Biochemist: What does the starting design look like on its target, the phosphocarrier protein HPr from Burkholderiaceae?

The target sequence is: MAQALIEIGPKWGRYDTARAGEALAGAAGRFQSDIVVVANGRHANAKDAMSVVALRAKCGTRMQILSSGPDEDDALDSLASLLTQR

The starting nanobody is: QVQLVETGGGLVQAGGSLRLSCAASGNISRFLAVGWYRQAPGKQRELVAAILSRGGTIYADSVQGRFTISRDNAKNAVYLQMNSLTPEDTAVYFCNAPPRQPRYSSSGDEYWGQGTQVTVSS

Structure prediction before any mutation:
């Protein structure tokens, strides 16, 4: 299992919540690993846009990313890079 | 139609322990992760711990080192062992899981039971 705690960057704040959820789910869906994200006291399947939307994460939100599977390190690095972009 | 039912709450003294159980009506391994949440009076429900289907665990900072989440697939249940309890742990505890598949129905995909009350006296 791979994990990181990140702070969501300003690029994420340019999306509305639905578009942000779809973007994260799309990026996560490219990986074989199971990916869980935790923010605002909730956990979500990162591959499910509706669950990601329910997190209500925005720029400045602290988020934990957990990845477990054959490509877990690549998945973690890709999502952390996406979520922290400026 | 998967239902999650919480049991194991009660009244304990500070420093004591409790073990909560989350039993599922369906195959619990279908959930990507199962989380334990708590809600104290007047506060928002918050994640306390979660366990992934592949065995990874997550803990809130406030419970790290005191609580242990575990899964027993043979019993189709997830457990929360709570040690070194303090009055600040007093809350109704719920188990819940996000849908593994993308939502295509507004009914039944999220379920919150009645929960189980944990009360820690000083």
């Amino acid at each position: 299992m791979a994990q990181a705690l990140i702070e969501i960057g300003p690029k994420w704040g340019r999306y509305d919540t639905a578009r942000a959820g779809e973007a994260l789910a799309g990026a996560a869906g490219r990986f074989q690993s199971d990916i869980v994200v935790v923010a605002n006291g909730r956990h979500a399947n990162a591959k499910d846009a509706m669950s990601v939307v329910a997190l209500r994460a925005k720029c400045g939100t602290r988020m934990q990313i957990l990845s477990s599977g054959p490509d877990e390190d690549d998945a973690l690095d890709s999502l952390a890079s996406l979520l922290t972009q400026r | 139609q998967v239902q999650l039912v919480e049991t194991g709450g009660g009244l304990v003294q500070a420093g004591g322990s409790l073990r909560l159980s989350c039993a599922a009506s369906g195959n619990i391994s279908r959930f990507l992760a199962v989380g334990w949440y708590r809600q104290a009076p007047g506060k928002q429900r918050e994640l306390v711990a979660a366990i992934l289907s592949r065995g990874g665990t997550i803990y809130a900072d406030s419970v790290q080192g005191r609580f242990t989440i575990s899964r027993d697939n043979a019993k189709n249940a997830v457990y929360l062992q709570m040690n070194s309890l303090t009055p600040e742990d007093t809350a109704v505890y719920f188990c819940n899981a996000p849908p593994r598949q993308p939502r295509y129905s507004s009914s039944g995909d999220e379920y919150w039971g009645q929960g189980t009350q944990v009360t820690v006296s000083s």

Structural biologist: It sits mainly against HPr's strands. Binder Leu32, Leu52 and Ile58 cover a hydrophobic patch of target Val36, Val38 and Leu66, while framework Tyr37 and Leu47 meet target Arg42 and His43. Binder Arg54 and Arg100 both form salt bridges with target Asp34. Numbering is sequential along each chain, not an antibody scheme. All structures and binding effects here are computed, and would need experiments to confirm them.

Biochemist: What happens in the first round, with G56N+P98E+Y104G?

Structural biologist: Predicted affinity increases, and this becomes the working design. In CDR3, Pro98 rests against target His43 and Ala44, whereas Glu98 hydrogen bonds to target Ser51 and the Asn45 backbone, despite the like charge of nearby target Asp48. In CDR2, Asn56 meets target Met1 more fully than glycine. Position 104 has no lasting contact either way. The new hydrogen bonds may help, but no mutation is isolated.

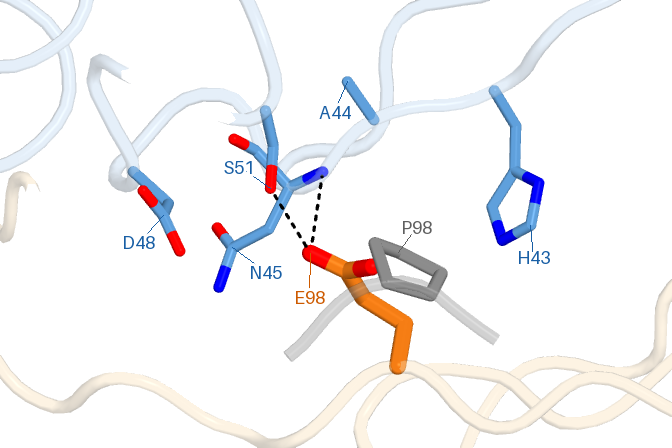
P98E near target His43, Asn45, Asp48 and Ser51, with the old side chain gray, the new one orange and target residues blue. These views use one predicted model apiece and draw its polar contacts as dashes; the discussion ignores those that don't recur across predictions.

Biochemist: And A33Q+S106Q+S107N on top of that?

Structural biologist: Predicted affinity decreases sharply. Ala33 in CDR1 only grazes target His43, as both CDR3 serines do target Met50. The variant cannot be placed reliably, so crowding by the larger side chains is only a guess.

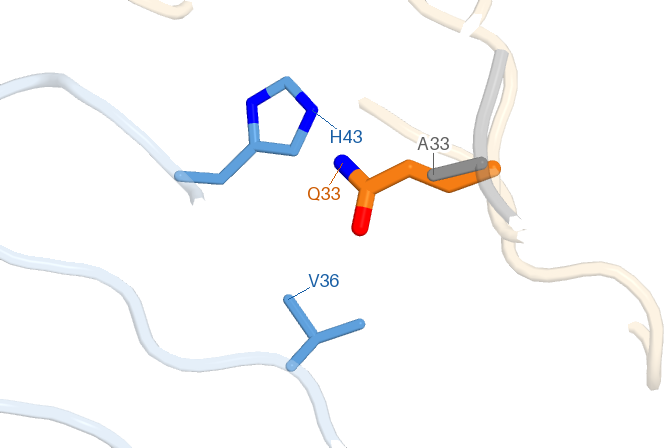
A33Q beside target Val36 and His43.

Biochemist: What about Q101Y+G104E?

Structural biologist: Predicted affinity is essentially unchanged, so neither is kept. Tyr101 gives up glutamine's marginal contact with target Asn45, and position 104 still engages nothing steadily. These CDR3 side chains seem to contribute little.

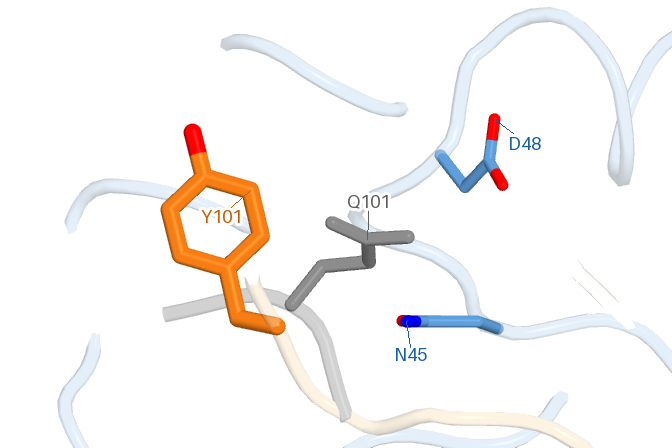
Q101Y with target Asn45 and Asp48.

Biochemist: How does L32T+S106R+G108N fare?

Structural biologist: It is predicted to destabilize the complex severely. Leu32 in CDR1 lies against target Asp34, Val36 and Asn45, and the shorter, more polar threonine retains only Asn45. Two previously marginal positions gain contacts: Arg106 forms a salt bridge with target Glu22, and Asn108 meets target Met50. Losing leucine's hydrophobic cover plausibly outweighs both.

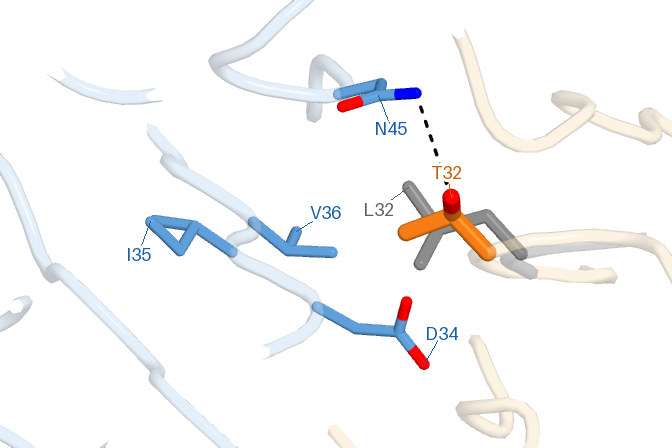
L32T beside target Asp34, Ile35, Val36 and Asn45.

Biochemist: What does I58M do alone?

Structural biologist: Predicted affinity decreases. Methionine touches target Val38 and Leu66 just as isoleucine does, and binder Leu47 even regains a contact with Val38, so the contacts don't explain it. A more flexible chain may cost more to hold still.

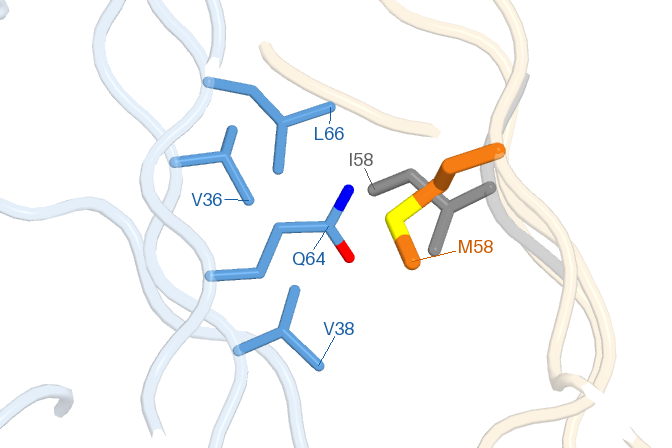
I58M among target Val36, Val38, Gln64 and Leu66.

Biochemist: And L32D+R54F?

Structural biologist: There is a large decrease in predicted affinity, with no dependable binding geometry. Aspartate would put a negative charge where leucine meets target Val36 and the acidic Asp34, while phenylalanine cannot keep arginine's salt bridge to Asp34 or its hydrogen bond to the target Ser68 backbone. Either could contribute.

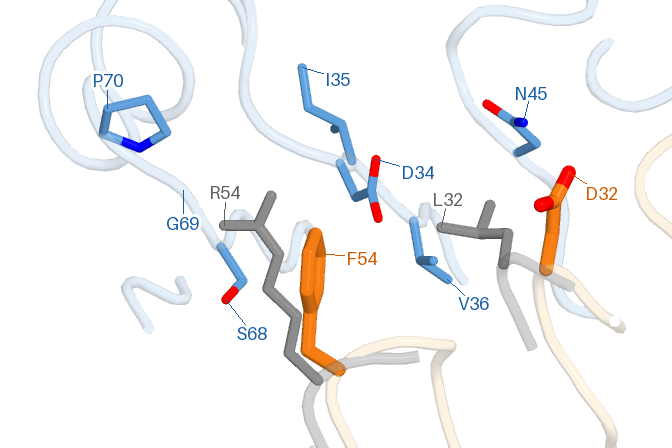
L32D+R54F near target Asp34, Val36, Asn45 and Ser68.

Biochemist: What comes of R54K+R103K+S106W?

Structural biologist: Predicted affinity holds level, and the working design stays. Lys54 loses the salt bridge and only brushes target Ser68. Lys103 finds target Gly29, and Trp106 spreads over target Ala18, Glu22, Ala49 and Met50, far beyond serine's reach. Gains and losses may cancel, or each may matter little.

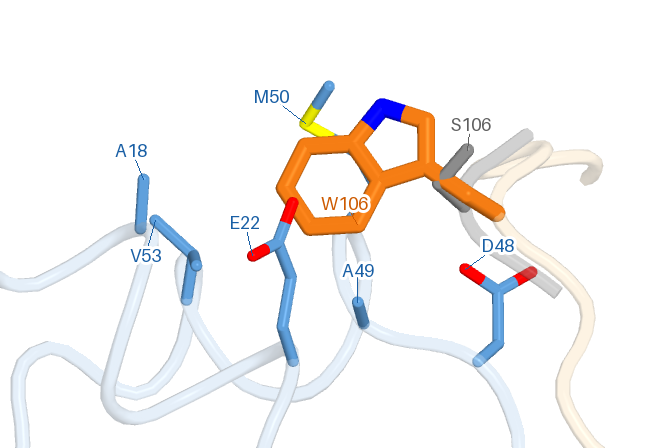
S106W with target Ala18, Glu22, Ala49 and Met50.

Biochemist: And S105N by itself?

Structural biologist: It makes no appreciable difference to predicted affinity and is left out. Ser105 shares a backbone hydrogen bond with target Ala49, while Asn105 has no persistent partner, suggesting that this bond is dispensable.

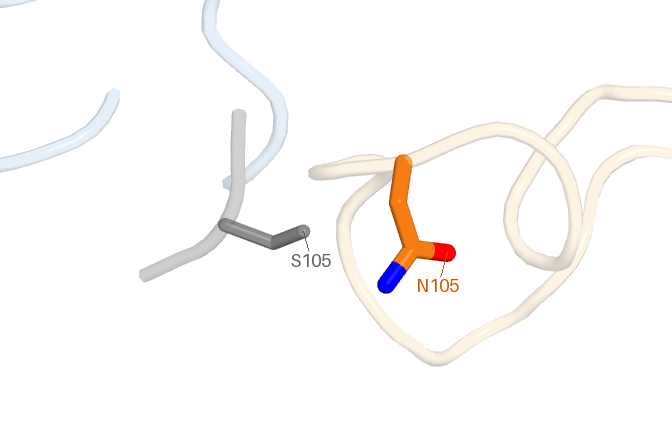
S105N, with the old binder laid onto the new pose and no target residue close enough to draw.

Biochemist: What about R54N?

Structural biologist: This mutation is predicted to stabilize the complex, and it joins the working design. Asparagine gives up the salt bridge to target Asp34 but still hydrogen bonds to target Ser68. Since binder Arg100 already pairs with Asp34, a second long, flexible cation may add little, and a compact amide may suit the strand's end better.

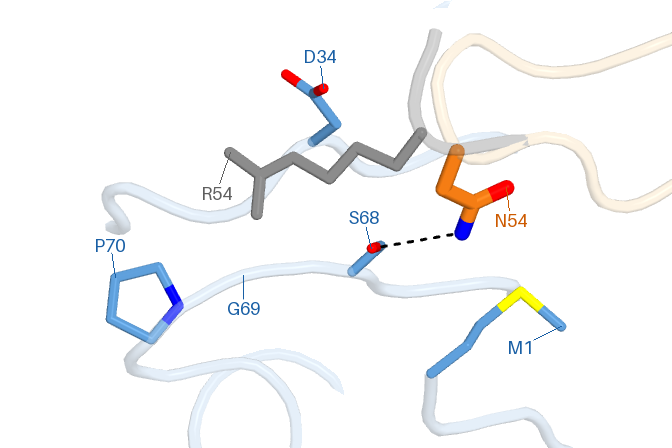
R54N near target Met1, Asp34 and Ser68.

Biochemist: From there, what does N54W+P102A+S105L give?

Structural biologist: About the same predicted affinity, so it isn't carried forward. Trp54 trades the hydrogen bond for broad contact with target Met1, Asp34 and Leu66 through Ser68, while binder Asn56 loses Met1. Ala102 surrenders most of proline's contact with target Lys47 and Asp48, and Leu105 finds no stable partner. The larger ring may merely offset those losses.

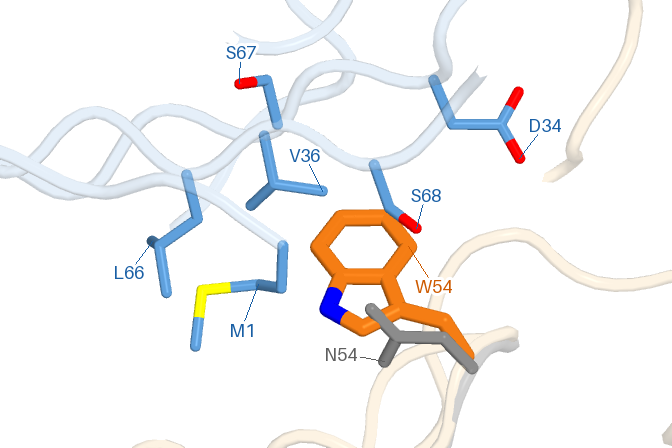
N54W with target Met1, Asp34, Leu66, Ser67 and Ser68.

Biochemist: How about L52I+R100K+P102I?

Structural biologist: Predicted affinity decreases, for no reason evident in the contacts. Ile52 keeps target Leu66 and adds Val36. Lys100 preserves the salt bridge to target Asp34 and the backbone hydrogen bond to Asn45, and Ile102 still meets target Lys47 and Asp48. Proline's rigidity or arginine's broad charged group might matter.

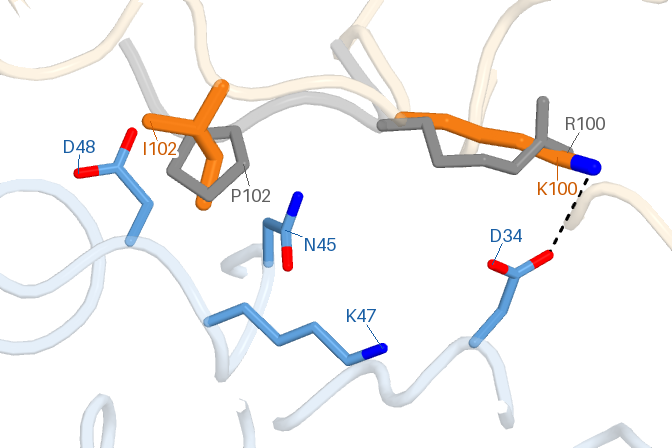
R100K+P102I beside target Asp34, Asn45, Lys47 and Asp48.

Biochemist: And N56Q+R100H?

Structural biologist: The pair is predicted to destabilize the complex. His100, shorter and mostly uncharged, offers target Asp34 a hydrogen bond in place of a salt bridge and loses the backbone bond to Asn45. Binder Glu98 also lets go of target Ser51. Gln56 keeps target Met1 and adds Leu66, so position 100 is the likelier cause.

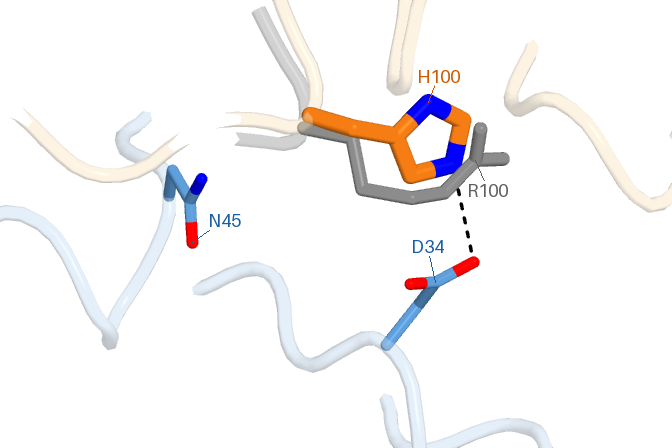
R100H with target Asp34 and Asn45.

Biochemist: What happens with A33V+I58Y?

Structural biologist: Predicted affinity increases, and both enter the working design. Val33 reaches target Val36, where alanine only skims His43. Tyr58 keeps target Val38 and Leu66 and extends to Gln64. Binder Asn56 gains hydrogen bonds to target Gln3 and the Ala2 backbone, although binder Ser53 loses its bond to target Asp34 and binder Glu98 leaves target Asn45. Fuller coverage of the hydrophobic patch is a reasonable explanation, with the credit unresolved between the mutations.

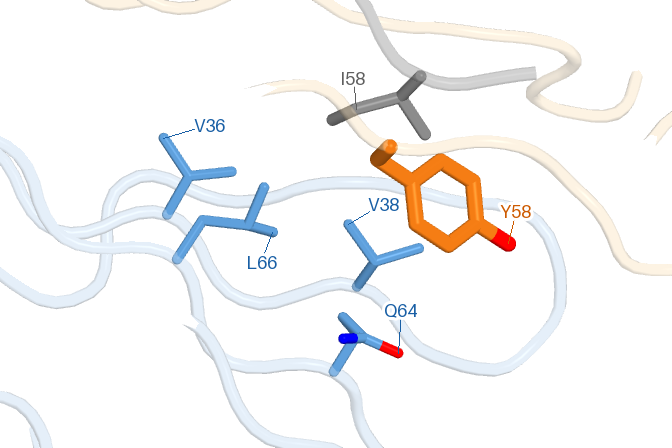
I58Y among target Val36, Val38, Gln64 and Leu66.

Biochemist: What is the effect of N56D?

Structural biologist: A decrease in predicted affinity. Asn56 hydrogen bonds to target Gln3 and the backbones of Ala2 and Ser67, and touches Met1 and Leu66. Aspartate keeps only Met1. Binder Tyr58 also loses target Leu66, and binder Pro102 loses target Asp48. The two side chains are similar in shape, so the amide's neutrality and ability to donate hydrogen bonds probably matter.

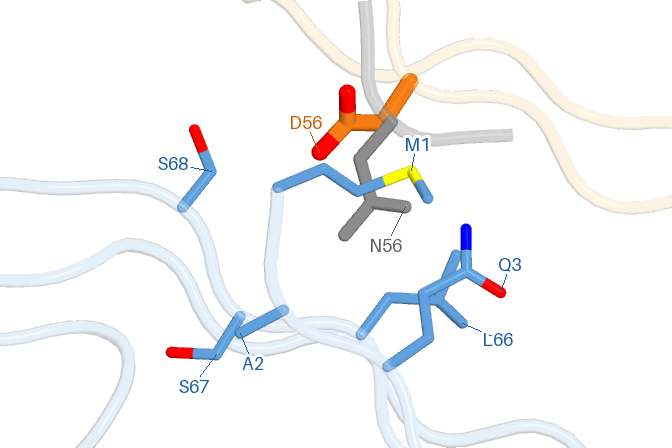
N56D near target Met1, Ala2, Gln3, Leu66 and Ser67.

Biochemist: And Y58F?

Structural biologist: Predicted affinity hardly moves, and tyrosine stays. Phenylalanine covers the same target Val38, Gln64 and Leu66, implying that the ring does the work without needing the hydroxyl.

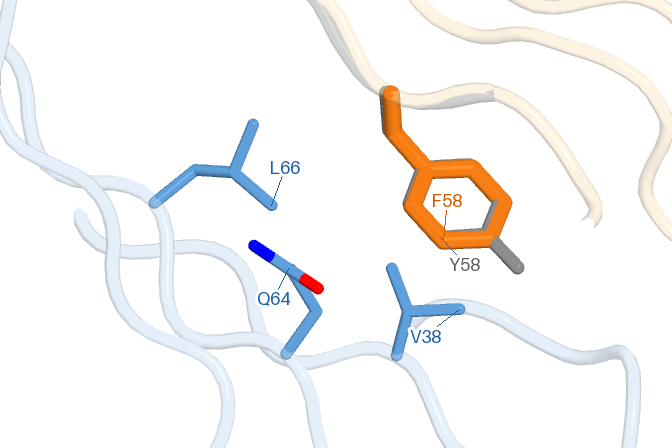
Y58F beside target Val38, Gln64 and Leu66.

Biochemist: How does the round with L32R+N54W+E98N go?

Structural biologist: It is predicted to destabilize the complex greatly, and no trustworthy arrangement emerges. The mutations replace Leu32 at target Val36, along with Asn54 and Glu98, which now hydrogen bond to target Ser68 and His43 respectively. Trp54 is tolerated in another combination, so I suspect the charge at position 32, without excluding the others.

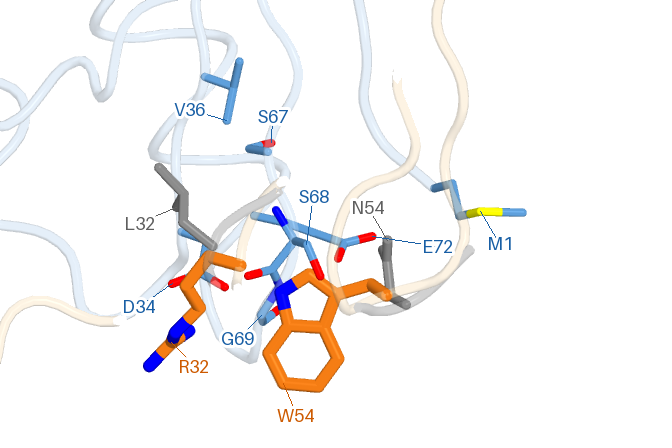
L32R+N54W, laid onto the earlier design's pose, near target Met1, Asp34, Val36 and Ser68.

Biochemist: What about N54M+N56S+P102R?

Structural biologist: Predicted affinity decreases. Met54 touches target Ser68 without the hydrogen bond, Ser56 retains only target Met1 from asparagine's network, and Arg102 loses proline's contact with target Asp48. Hydrogen bonds gained from binder Ser53 to target Asp34 and from binder Asn96 to target His43 apparently don't compensate.

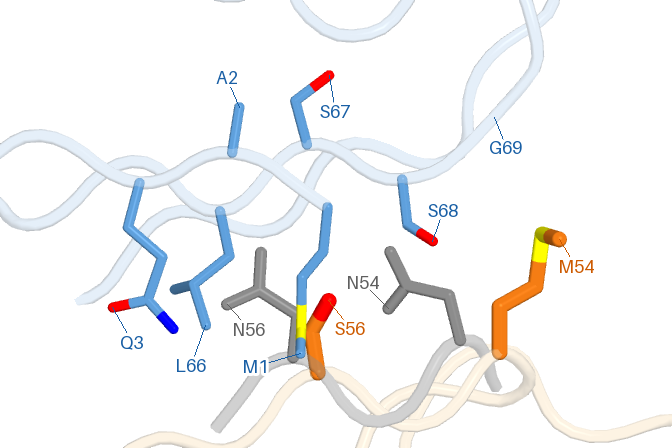
N54M+N56S with target Met1, Ala2, Gln3, Ser67 and Ser68.

Biochemist: Which design comes out best overall?

Structural biologist: The one carrying A33V+R54N+G56N+I58Y+P98E+Y104G. Its predicted affinity is far above that of the start, and its interface is modelled with confidence.

Its sequence is: QVQLVETGGGLVQAGGSLRLSCAASGNISRFLVVGWYRQAPGKQRELVAAILSNGNTYYADSVQGRFTISRDNAKNAVYLQMNSLTPEDTAVYFCNAEPRQPRGSSSGDEYWGQGTQVTVSS

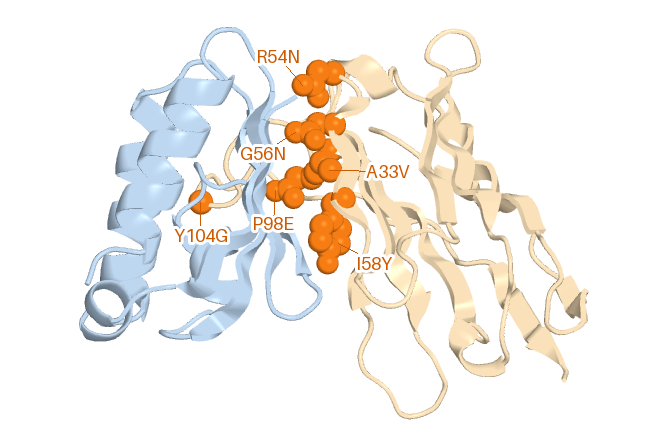
The whole final complex, with the target pale blue, the binder pale orange and side chains that differ from the start as orange spheres.

Biochemist: So what does this target want from a binder?

Structural biologist: The predictions favor hydrophobic cover over target Val36, Val38 and Leu66, supplied by binder Leu32, Val33, Leu52 and an aromatic ring at 58. Around that patch they favor neutral amides, with Asn54 bonding to target Ser68 and Asn56 to target Ala2, Gln3 and Ser67. The best design also keeps Arg100 paired with target Asp34, Tyr37 and Glu98 bonded to target His43, Leu47 against target Val38 and Arg42, and Pro102 beside target Asp48.

They disfavor aspartate at 56 and methionine at 58. Polar or charged residues at 32 and replacements for Arg100 also look risky, though that evidence comes only from combined mutations. Extra contacts from binder positions 103 to 108 bring no predicted gain in the combinations tried.